# Nanobody substitutions against a Pedobacter DUF1292 protein

The target was a DUF1292 domain-containing protein from Pedobacter, possibly a single domain of it.

Target sequence: MENFNIQLLEKDYTIEPQENGTFRIFEGEEKIGVIYPEPGDLAIEWKTMDDLEEGFVAQIGELISEHNM

Starting nanobody: DVQLVESGGGLVQAGGSLRLSCAASGFTFGDYIMYWGRQAPGKGREWVSGIFPGTDDAAYASSVKGRFTISRDNAKNTLYLQMNNLKPEDTALYYCAKVDVSDSITFYWGQGTQVTVSS

The predicted pose of the binder on its target:
């Protein structure tokens, strides 16, 4: 599993996949938080145990899903 | 090679308790997030609870928080769901799941164990 970059609202983030099923999110060297996919009825629902906005988590998760296609 | 086999379901009266088990094989059990989900008749699959590797921190759907407890025994490769104060709306087929994110995001599910809560 390799780190990759995504862009959201003209900002770059580095995504670090973990074998345990989580994704660590960085802006530069700063860790923003950790998100993980939950199986939803129709689509993956992205969640976090960190203090991150639901909208941000969903947008980052969608980009992660698109990258893994 | 990944296998998940749920057990412990049954018929129970409202207010009762059941403990579900999920026997896992084909992967290093303690290294992964594990989930419980459920599917009620005629409805989509609902996430119920998850447990994180290492810390065993747990998360719960609001509908079950305070009543259900997820746990695991890494020596037995077994995931548990303790369900207390059961309600008729908890009636569902309960599944455990493992996620794999190495290439694409893939969920591995068991066949499920039926829980039926009578009023």
């Amino acid at each position: 599993m390799e780190n990759f970059n995504i862009q959201l609202l003209e900002k770059d983030y580095t995504i670090e996949p973990q074998e345990n099923g989580t994704f660590r999110i960085f802006e530069g060297e700063e860790k923003i938080g950790v998100i993980y996919p939950e199986p939803g009825d129709l689509a993956i629902e992205w969640k976090t145990m960190d203090d991150l906005e639901e909208g941000f988590v969903a947008q980052i998760g969608e980009l992660i899903s698109e990258h893994n296609m | 090679d990944v296998q998940l086999v749920e057990s412990g379901g049954g018929l129970v009266q409202a207010g009762g308790s059941l403990r579900l088990s999920c026997a896992a094989s084909g992967f290093t059990f303690g290294d992964y997030i594990m989930y419980w989900g459920r599917q009620a008749p005629g409805k989509g699959r609902e996430w119920v609870s998850g447990i994180f590797p290492g810390t065993d921190d747990a998360a719960y759907a609001s509908s079950v928080k305070g009543r259900f407890t997820i746990s695991r025994d890494n020596a037995k490769n077994t995931l548990y769901l303790q369900m207390n104060n059961l309600k008729p709306e908890d009636t569902a087929l309960y599944y455990c799941a493992k996620v794999d994110v190495s290439d694409s995001i893939t969920f591995y599910w068991g066949q499920g164990t039926q829980v039926t809560v009578s009023s």

The site centered on two stretches of the target, the turn and strand from E19 to F23 and the strand from Y36 to P39, with M1, I44, W46 and M49 around them. The nanobody met this surface with all three CDRs and some framework residues. Numbering is sequential along each chain rather than by an antibody scheme, and every substitution was in the binder. All structures and binding effects here were inferred by computation, not observed in experiments.

Each mutant was built on, and compared with, the best design so far, called the reference.

## Y32F

Y32F seemed to leave predicted affinity intact, and the starting design remained the reference. In CDR1, either ring lay against target E19 and N20, so the tyrosine hydroxyl apparently added little.

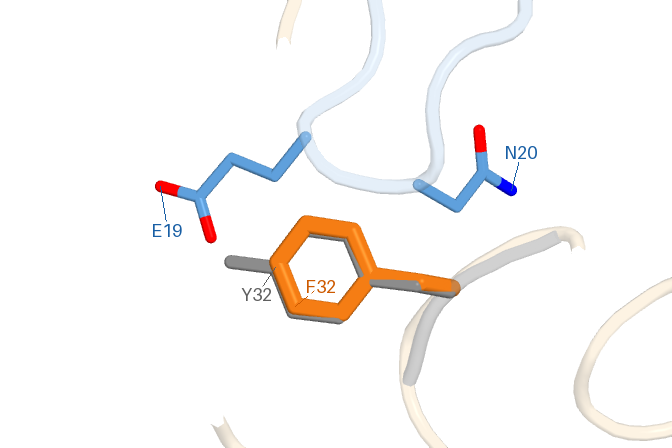
Y32F beside target E19 and N20, with the old side chain in gray, the new one in orange and target residues in blue. Throughout, dashed lines are the polar contacts of just the one model drawn; only those that persist from model to model count as bonds in the text.

## D31L and I33H

The D31L/I33H mutant was predicted to bind worse than the reference and was dropped. Within CDR1, D31 had only grazed target N20, whereas I33 had made a backbone-to-backbone hydrogen bond with N20 and rested against target T22 and Y36. The mutant could not be placed reliably on the target. A polar imidazole may have been a poor replacement for isoleucine, but the two substitutions were not separated.

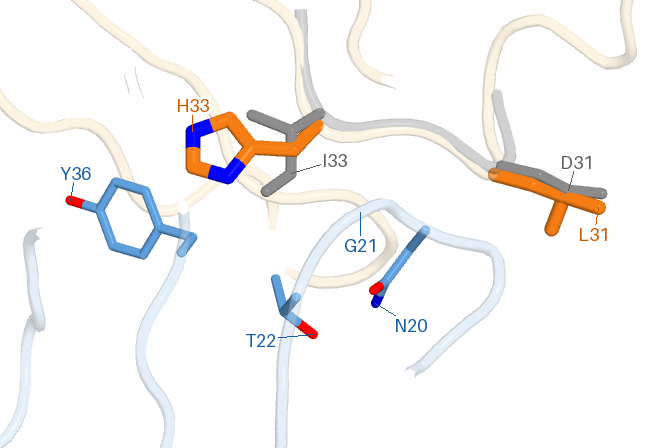
D31L and I33H, with target N20, G21, T22 and Y36.

## F52M

As long as it carried F52M, the binder was expected to outbind the reference, so this mutant took over that role. The CDR2 methionine touched target Y36 and M49, just as phenylalanine had. Nearby, binder Y35 lost contact with target Y36, and framework W47 gave up its hydrogen bond to target E38 while reaching P39. A flexible hydrophobic chain may have fitted more easily than a rigid ring, though the contacts alone did not explain the gain.

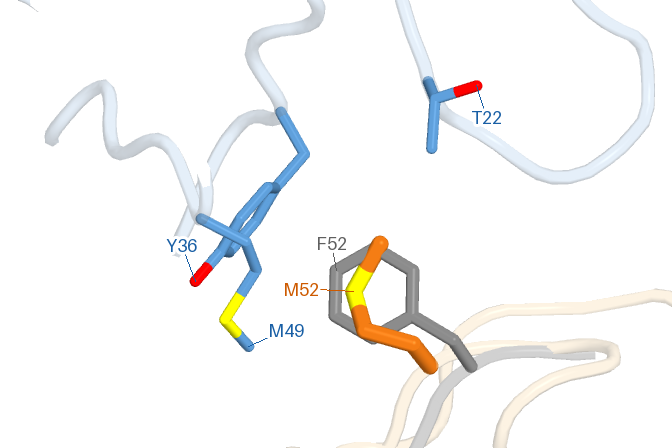
F52M, with target T22, Y36 and M49.

## I33A

Computed binding for I33A was far weaker, and the substitution was discarded. Besides its backbone bond to target N20, I33 had covered target G21, T22 and Y36. The alanine mutant gave no dependable bound model, but a lone methyl group was probably too small to cover that patch.

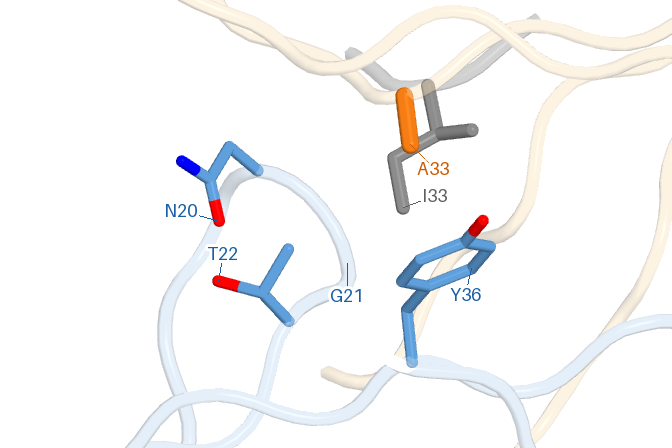
I33A, with target N20, G21, T22 and Y36.

## D103G

With D103G in place, the binder outperformed the reference in the prediction, and the glycine was carried forward. Both residues at this CDR3 position only brushed target N68, but neighboring binder S104 gained a hydrogen bond to the N68 backbone. Glycine's conformational freedom may have let the loop make that bond. Removing a negative charge near an acidic target could also have helped.

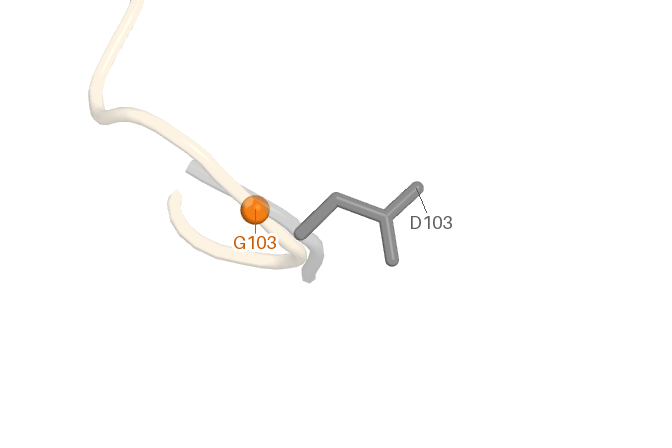
D103G, with no target residue close enough to be drawn.

## Y35S

Y35S appeared to enhance predicted affinity and joined the reference. At the end of CDR1, tyrosine had hydrogen-bonded to the backbone of target P37 and leaned on E38 and P39. Serine instead hydrogen-bonded to target E38, while binder W47 exchanged its contact with target P39 for one with K47. A short hydroxyl side chain is a good partner for glutamate, and less bulk may have let the target strand settle more comfortably.

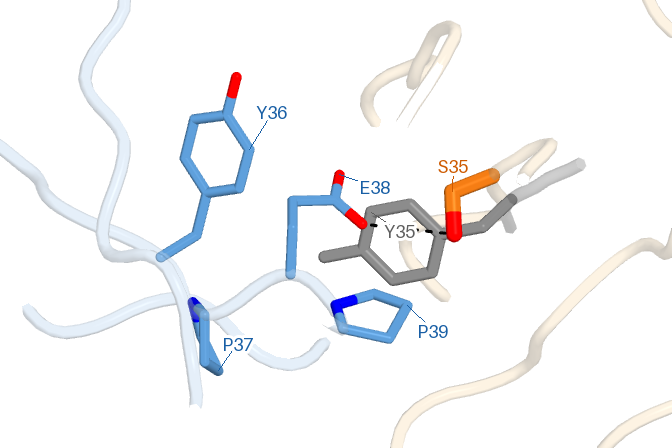
Y35S, with target Y36, P37, E38 and P39.

## Y32F and I33A

Set against the reference, the Y32F/I33A mutant was judged a far worse binder by computation and was not kept. F32 stayed against target E19 and N20, without the hydrogen bond that Y32 made to E19 in this reference. A33 retained the backbone bond to target N20 but no longer reached G21, T22 or Y36. In CDR3, V99 picked up target G21 and V101 lost target E19. The earlier single mutants pointed to I33A as the main cause.

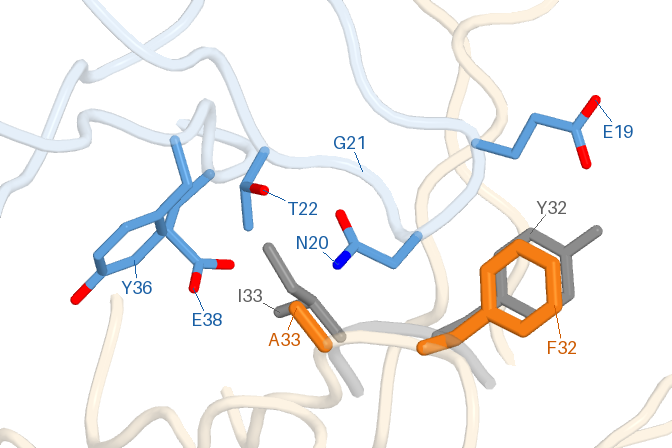
Y32F and I33A, with target E19, N20, G21, T22, Y36 and E38.

## G30N and I33A

A binder carrying G30N and I33A was expected to fall far short of the reference, which stayed unchanged. Neither glycine nor asparagine at CDR1 position 30 engaged the target consistently. A33 again kept the backbone bond to target N20 while losing G21, T22 and Y36, and binder V101 lost target E19. The backbone bond was apparently not enough without the isoleucine side chain.

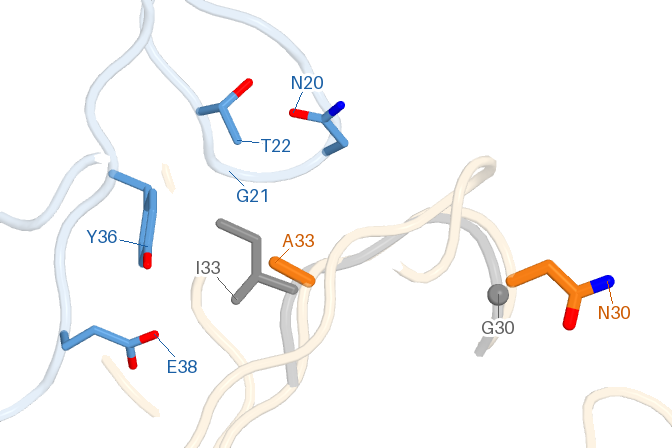
G30N and I33A, with target N20, G21, T22, Y36 and E38.

## D57L and S102D

The calculation for D57L with S102D gave much weaker binding, and both were dropped. In CDR2, D57 had rested against target M49, which leucine scarcely reached. In CDR3, S102 had grazed target M1, whereas aspartate found no steady partner. Binder Y32 also lost its packing against target E19, binder V101 left target M1, and the bond from binder S104 to target N68 disappeared. Repulsion between the new aspartate and the acidic target may have displaced CDR3, but neither substitution was tested alone.

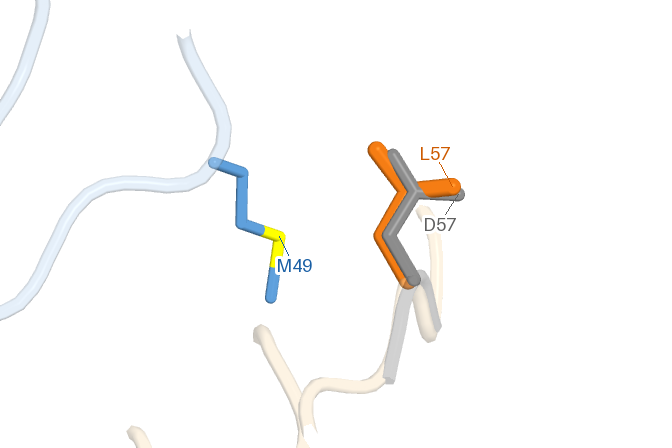
D57L, with target M49.

## F29V and Y32F

With F29V and Y32F in place, the binder was predicted to outperform the reference, and both were carried forward. CDR1 position 29 had no lasting contact with the target before or after. F32 still lay against target E19 and N20, minus the tyrosine's hydrogen bond to E19, so the contacts did not explain the improvement. Y32F alone had been neutral in the starting design, which hinted that V29 or the pair adjusted the loop's shape, but F29V was never isolated.

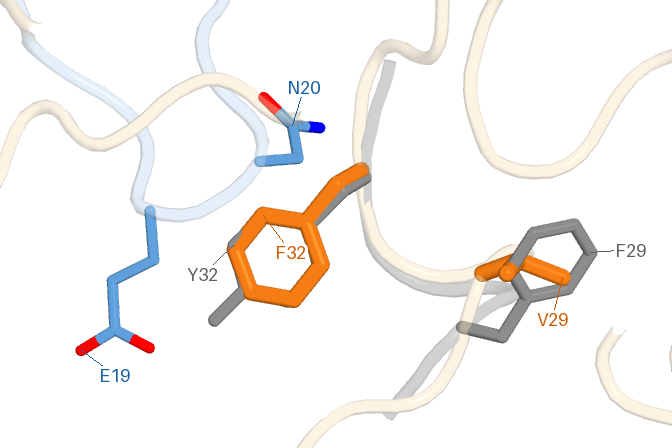
F29V and Y32F, with target E19 and N20.

## I33A

On this reference, I33A seemed to diminish predicted affinity sharply and was rejected. The backbone bond to target N20 survived, but the contacts with G21, T22 and Y36 did not. Binder V99 gained target G21, while binder V101 lost target M1 and E19. This suggested that I33 both covered its own patch and helped seat CDR3.

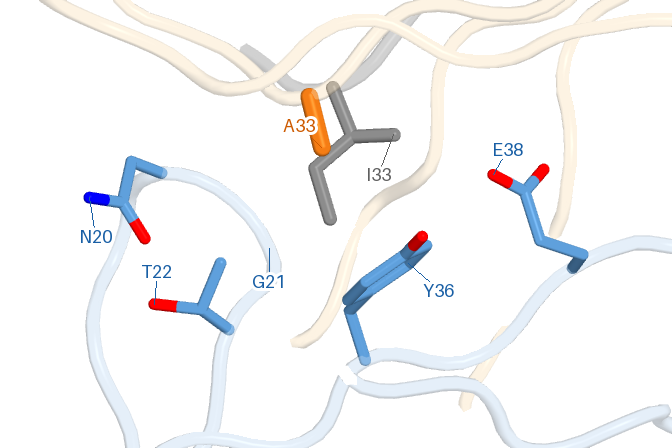
I33A, with target N20, G21, T22, Y36 and E38.

## F32L and V99T

The F32L/V99T mutant was judged far worse than the reference in modelled binding and was set aside. L32 kept target N20 but lost E19. In CDR3, V99 had lightly touched target N20, G21 and P37, while threonine brushed only P37. Binder I33 lost target G21 and binder V101 lost target E19, although binder F107 gained target I44. A flat ring at position 32 may span the target's turn better than leucine, but a cost from threonine could not be excluded.

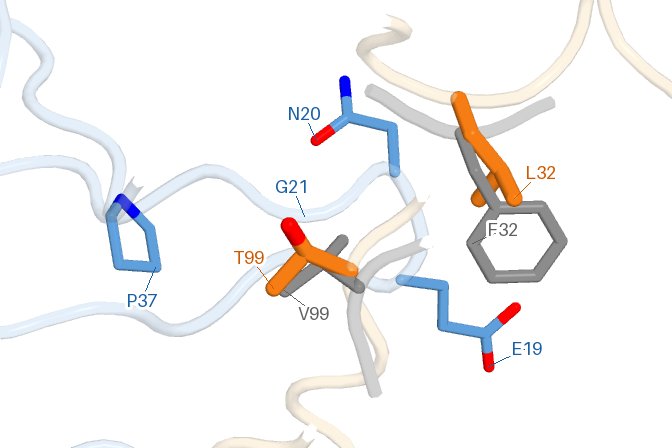
F32L and V99T, with target E19, N20, G21 and P37.

## V99P

Carrying V99P, the binder was expected to track the reference closely, so valine stayed. Proline turned valine's glancing contacts into a firmer one with target G21, and framework R45 gained a hydrogen bond to the backbone of target G40. Meanwhile binder I33 lost target T22 and binder V101 lost target E19. The gains and losses may have cancelled.

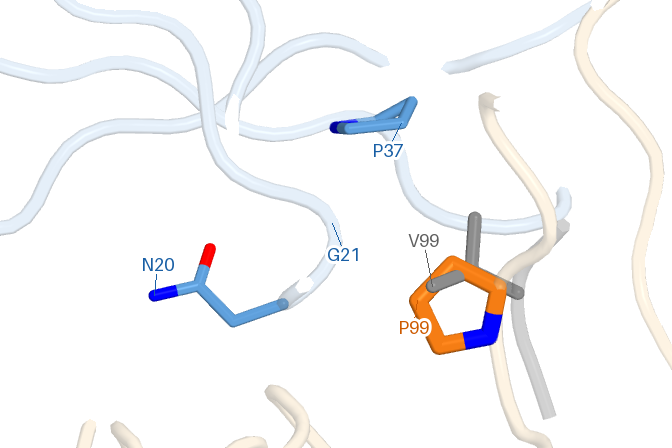
V99P, with target N20, G21 and P37.

## S35K and P53N

Computed binding for S35K with P53N was far weaker, and neither was retained. Binder S35 had hydrogen-bonded to target E38, and P53 in CDR2 had sat against target N20. No trustworthy complex emerged for the mutant. Lysine might have been too long for the space despite the nearby negative charge, or losing proline might have loosened CDR2, and the pair could not distinguish these explanations.

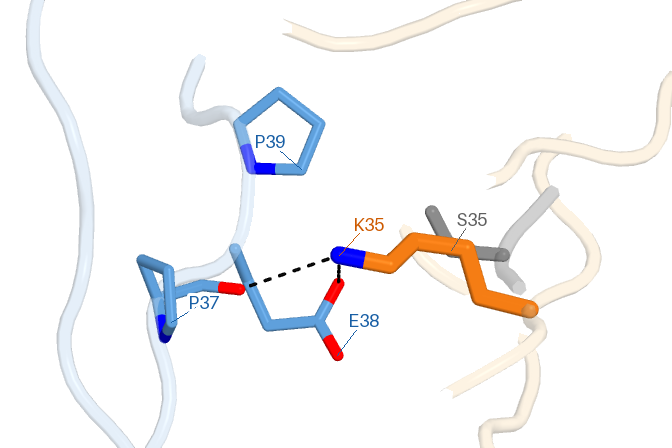
S35K, with target P37, E38 and P39.

## M52K

With M52K in place, the binder underperformed the reference in the prediction, and methionine was kept. Lysine still touched target M49 but lost Y36. Binder V99 gained target G21 and P37, and binder R45 bonded to the target G40 backbone. However, binder F32 and V101 both lost target E19, and V101 also lost target M1. Since lysine is also long and flexible, methionine's advantage probably lay in offering an uncharged, nonpolar end to the target's Y36 ring.

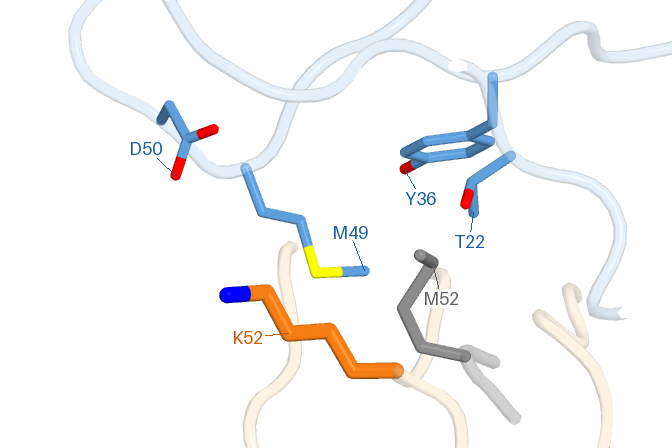
M52K, with target T22, Y36, M49 and D50.

## A59W

A59W appeared to reduce modelled affinity greatly and was discarded. The CDR2 alanine had only just reached target Y36 and M49, while tryptophan pressed against both. Binder M52 gained target T22, and binder I33 lost target G21. The indole may have crowded a patch already served by those two binder residues, so added contact did not mean a better fit.

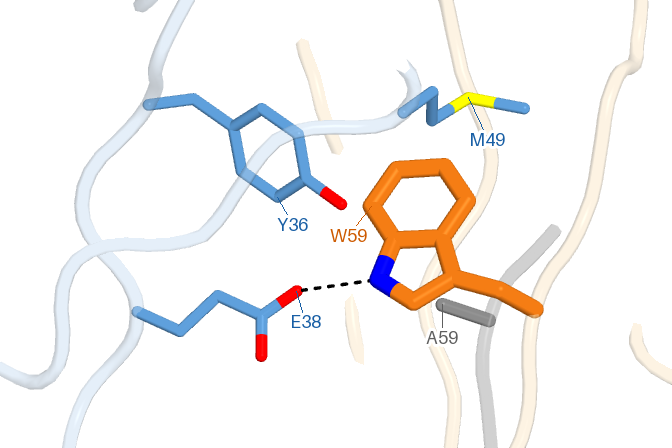
A59W, with target Y36, E38 and M49.

## P53L

Compared with the reference, the P53L mutant was predicted to bind far worse, so proline stayed. Both residues lay against target N20, and the unchanged contacts offered no explanation. Proline restricts the backbone and may have held CDR2 in a suitable shape, which would also fit the poor result for the pair containing P53N.

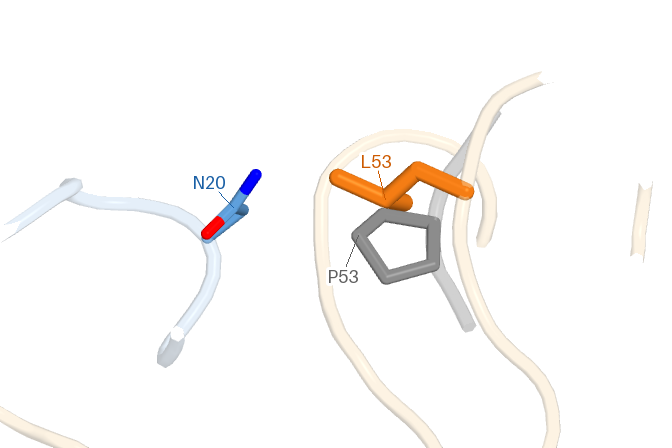
P53L, with target N20.

## V99S

With V99S included, the binder was expected to bind about as well as the reference, which was retained. Serine skimmed target G21 and P37 but no longer N20. Binder V101 traded target M1 and E19 for P37, binder M52 and F107 gained target T22 and I44 respectively, and binder W47 lost a hydrogen bond to target E38 that was present in this reference. As with proline, the lightly engaged position seemed to tolerate a change through small compensating shifts.

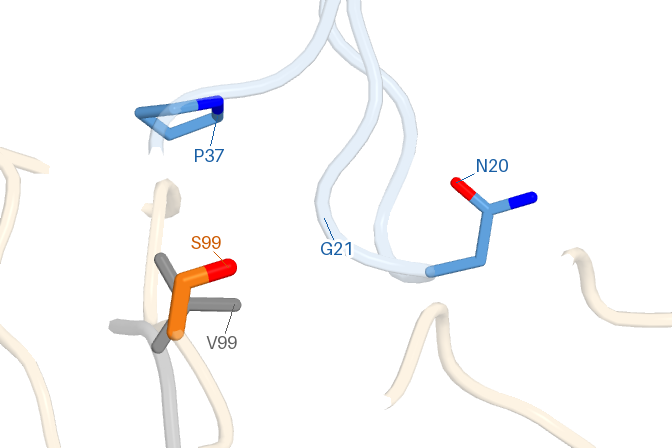
V99S, with target N20, G21 and P37.

## S35Y

The calculation for S35Y gave weaker binding, and serine was kept. Tyrosine recovered its bond to the target P37 backbone and its contacts with E38 and P39, and binder F107 gained target I44. But target E38 lost its hydrogen bonds from binder S35 and W47, W47 left target K47, and binder V101 left target E19. The reversal agreed with Y35S, suggesting that satisfying the glutamate mattered more than the ring's extra surface.

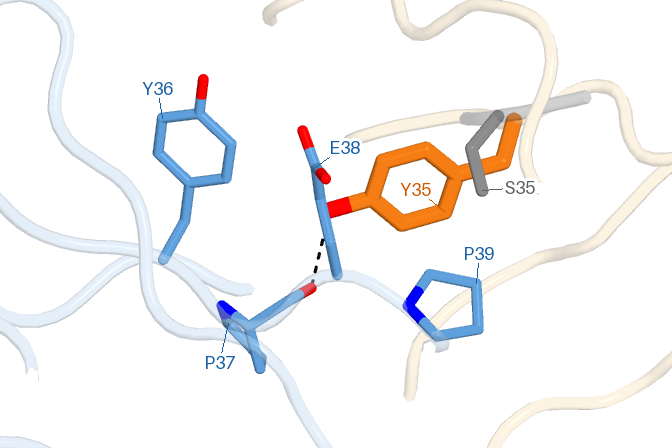
S35Y, with target Y36, P37, E38 and P39.

## The final design

The best design overall carried F29V, Y32F, Y35S, F52M and D103G. It was predicted to bind far better than the starting nanobody, and its interface was modelled with confidence.

Final sequence: DVQLVESGGGLVQAGGSLRLSCAASGFTVGDFIMSWGRQAPGKGREWVSGIMPGTDDAAYASSVKGRFTISRDNAKNTLYLQMNNLKPEDTALYYCAKVDVSGSITFYWGQGTQVTVSS

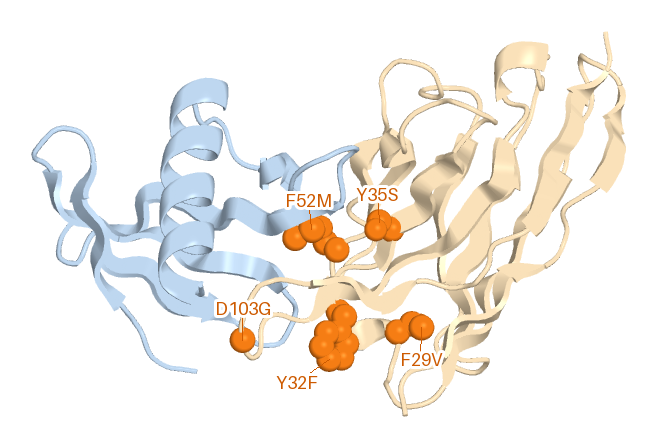
The whole final complex, with the target in pale blue, the binder in pale orange and the side chains that differ from the start as orange spheres.

## What this target wanted from a binder

At the target's E19 to T22 stretch, the predictions most consistently favored binder I33, which combined a backbone bond to target N20 with a branched hydrophobic side chain over G21, T22 and Y36. They also favored proline at binder position 53 and, less certainly, an aromatic ring at 32.

Along the target's Y36 to P39 strand, they favored a small hydrogen-bonding serine at binder position 35, which shared target E38 with framework W47. At binder position 52 they preferred a flexible, uncharged methionine against target Y36 and M49.

Binder V101, I105, F107 and W109 supplied a hydrophobic surface across target M1, F23, P37, P39, I44 and W46, and framework R45 made a backbone hydrogen bond with target D41, though none of these positions was varied. Glycine was favored at binder position 103, where it accompanied the bond from S104 to target N68. Binder V29 was favored together with F32, and position 99 accepted proline or serine without benefit.

The predictions argued against shrinking binder I33, replacing P53 with leucine, restoring tyrosine at 35, putting lysine at 52 or filling 59 with tryptophan. They also disfavored D31L/I33H, D57L/S102D, F32L/V99T and S35K/P53N, although those warnings applied to the pairs rather than to either member alone.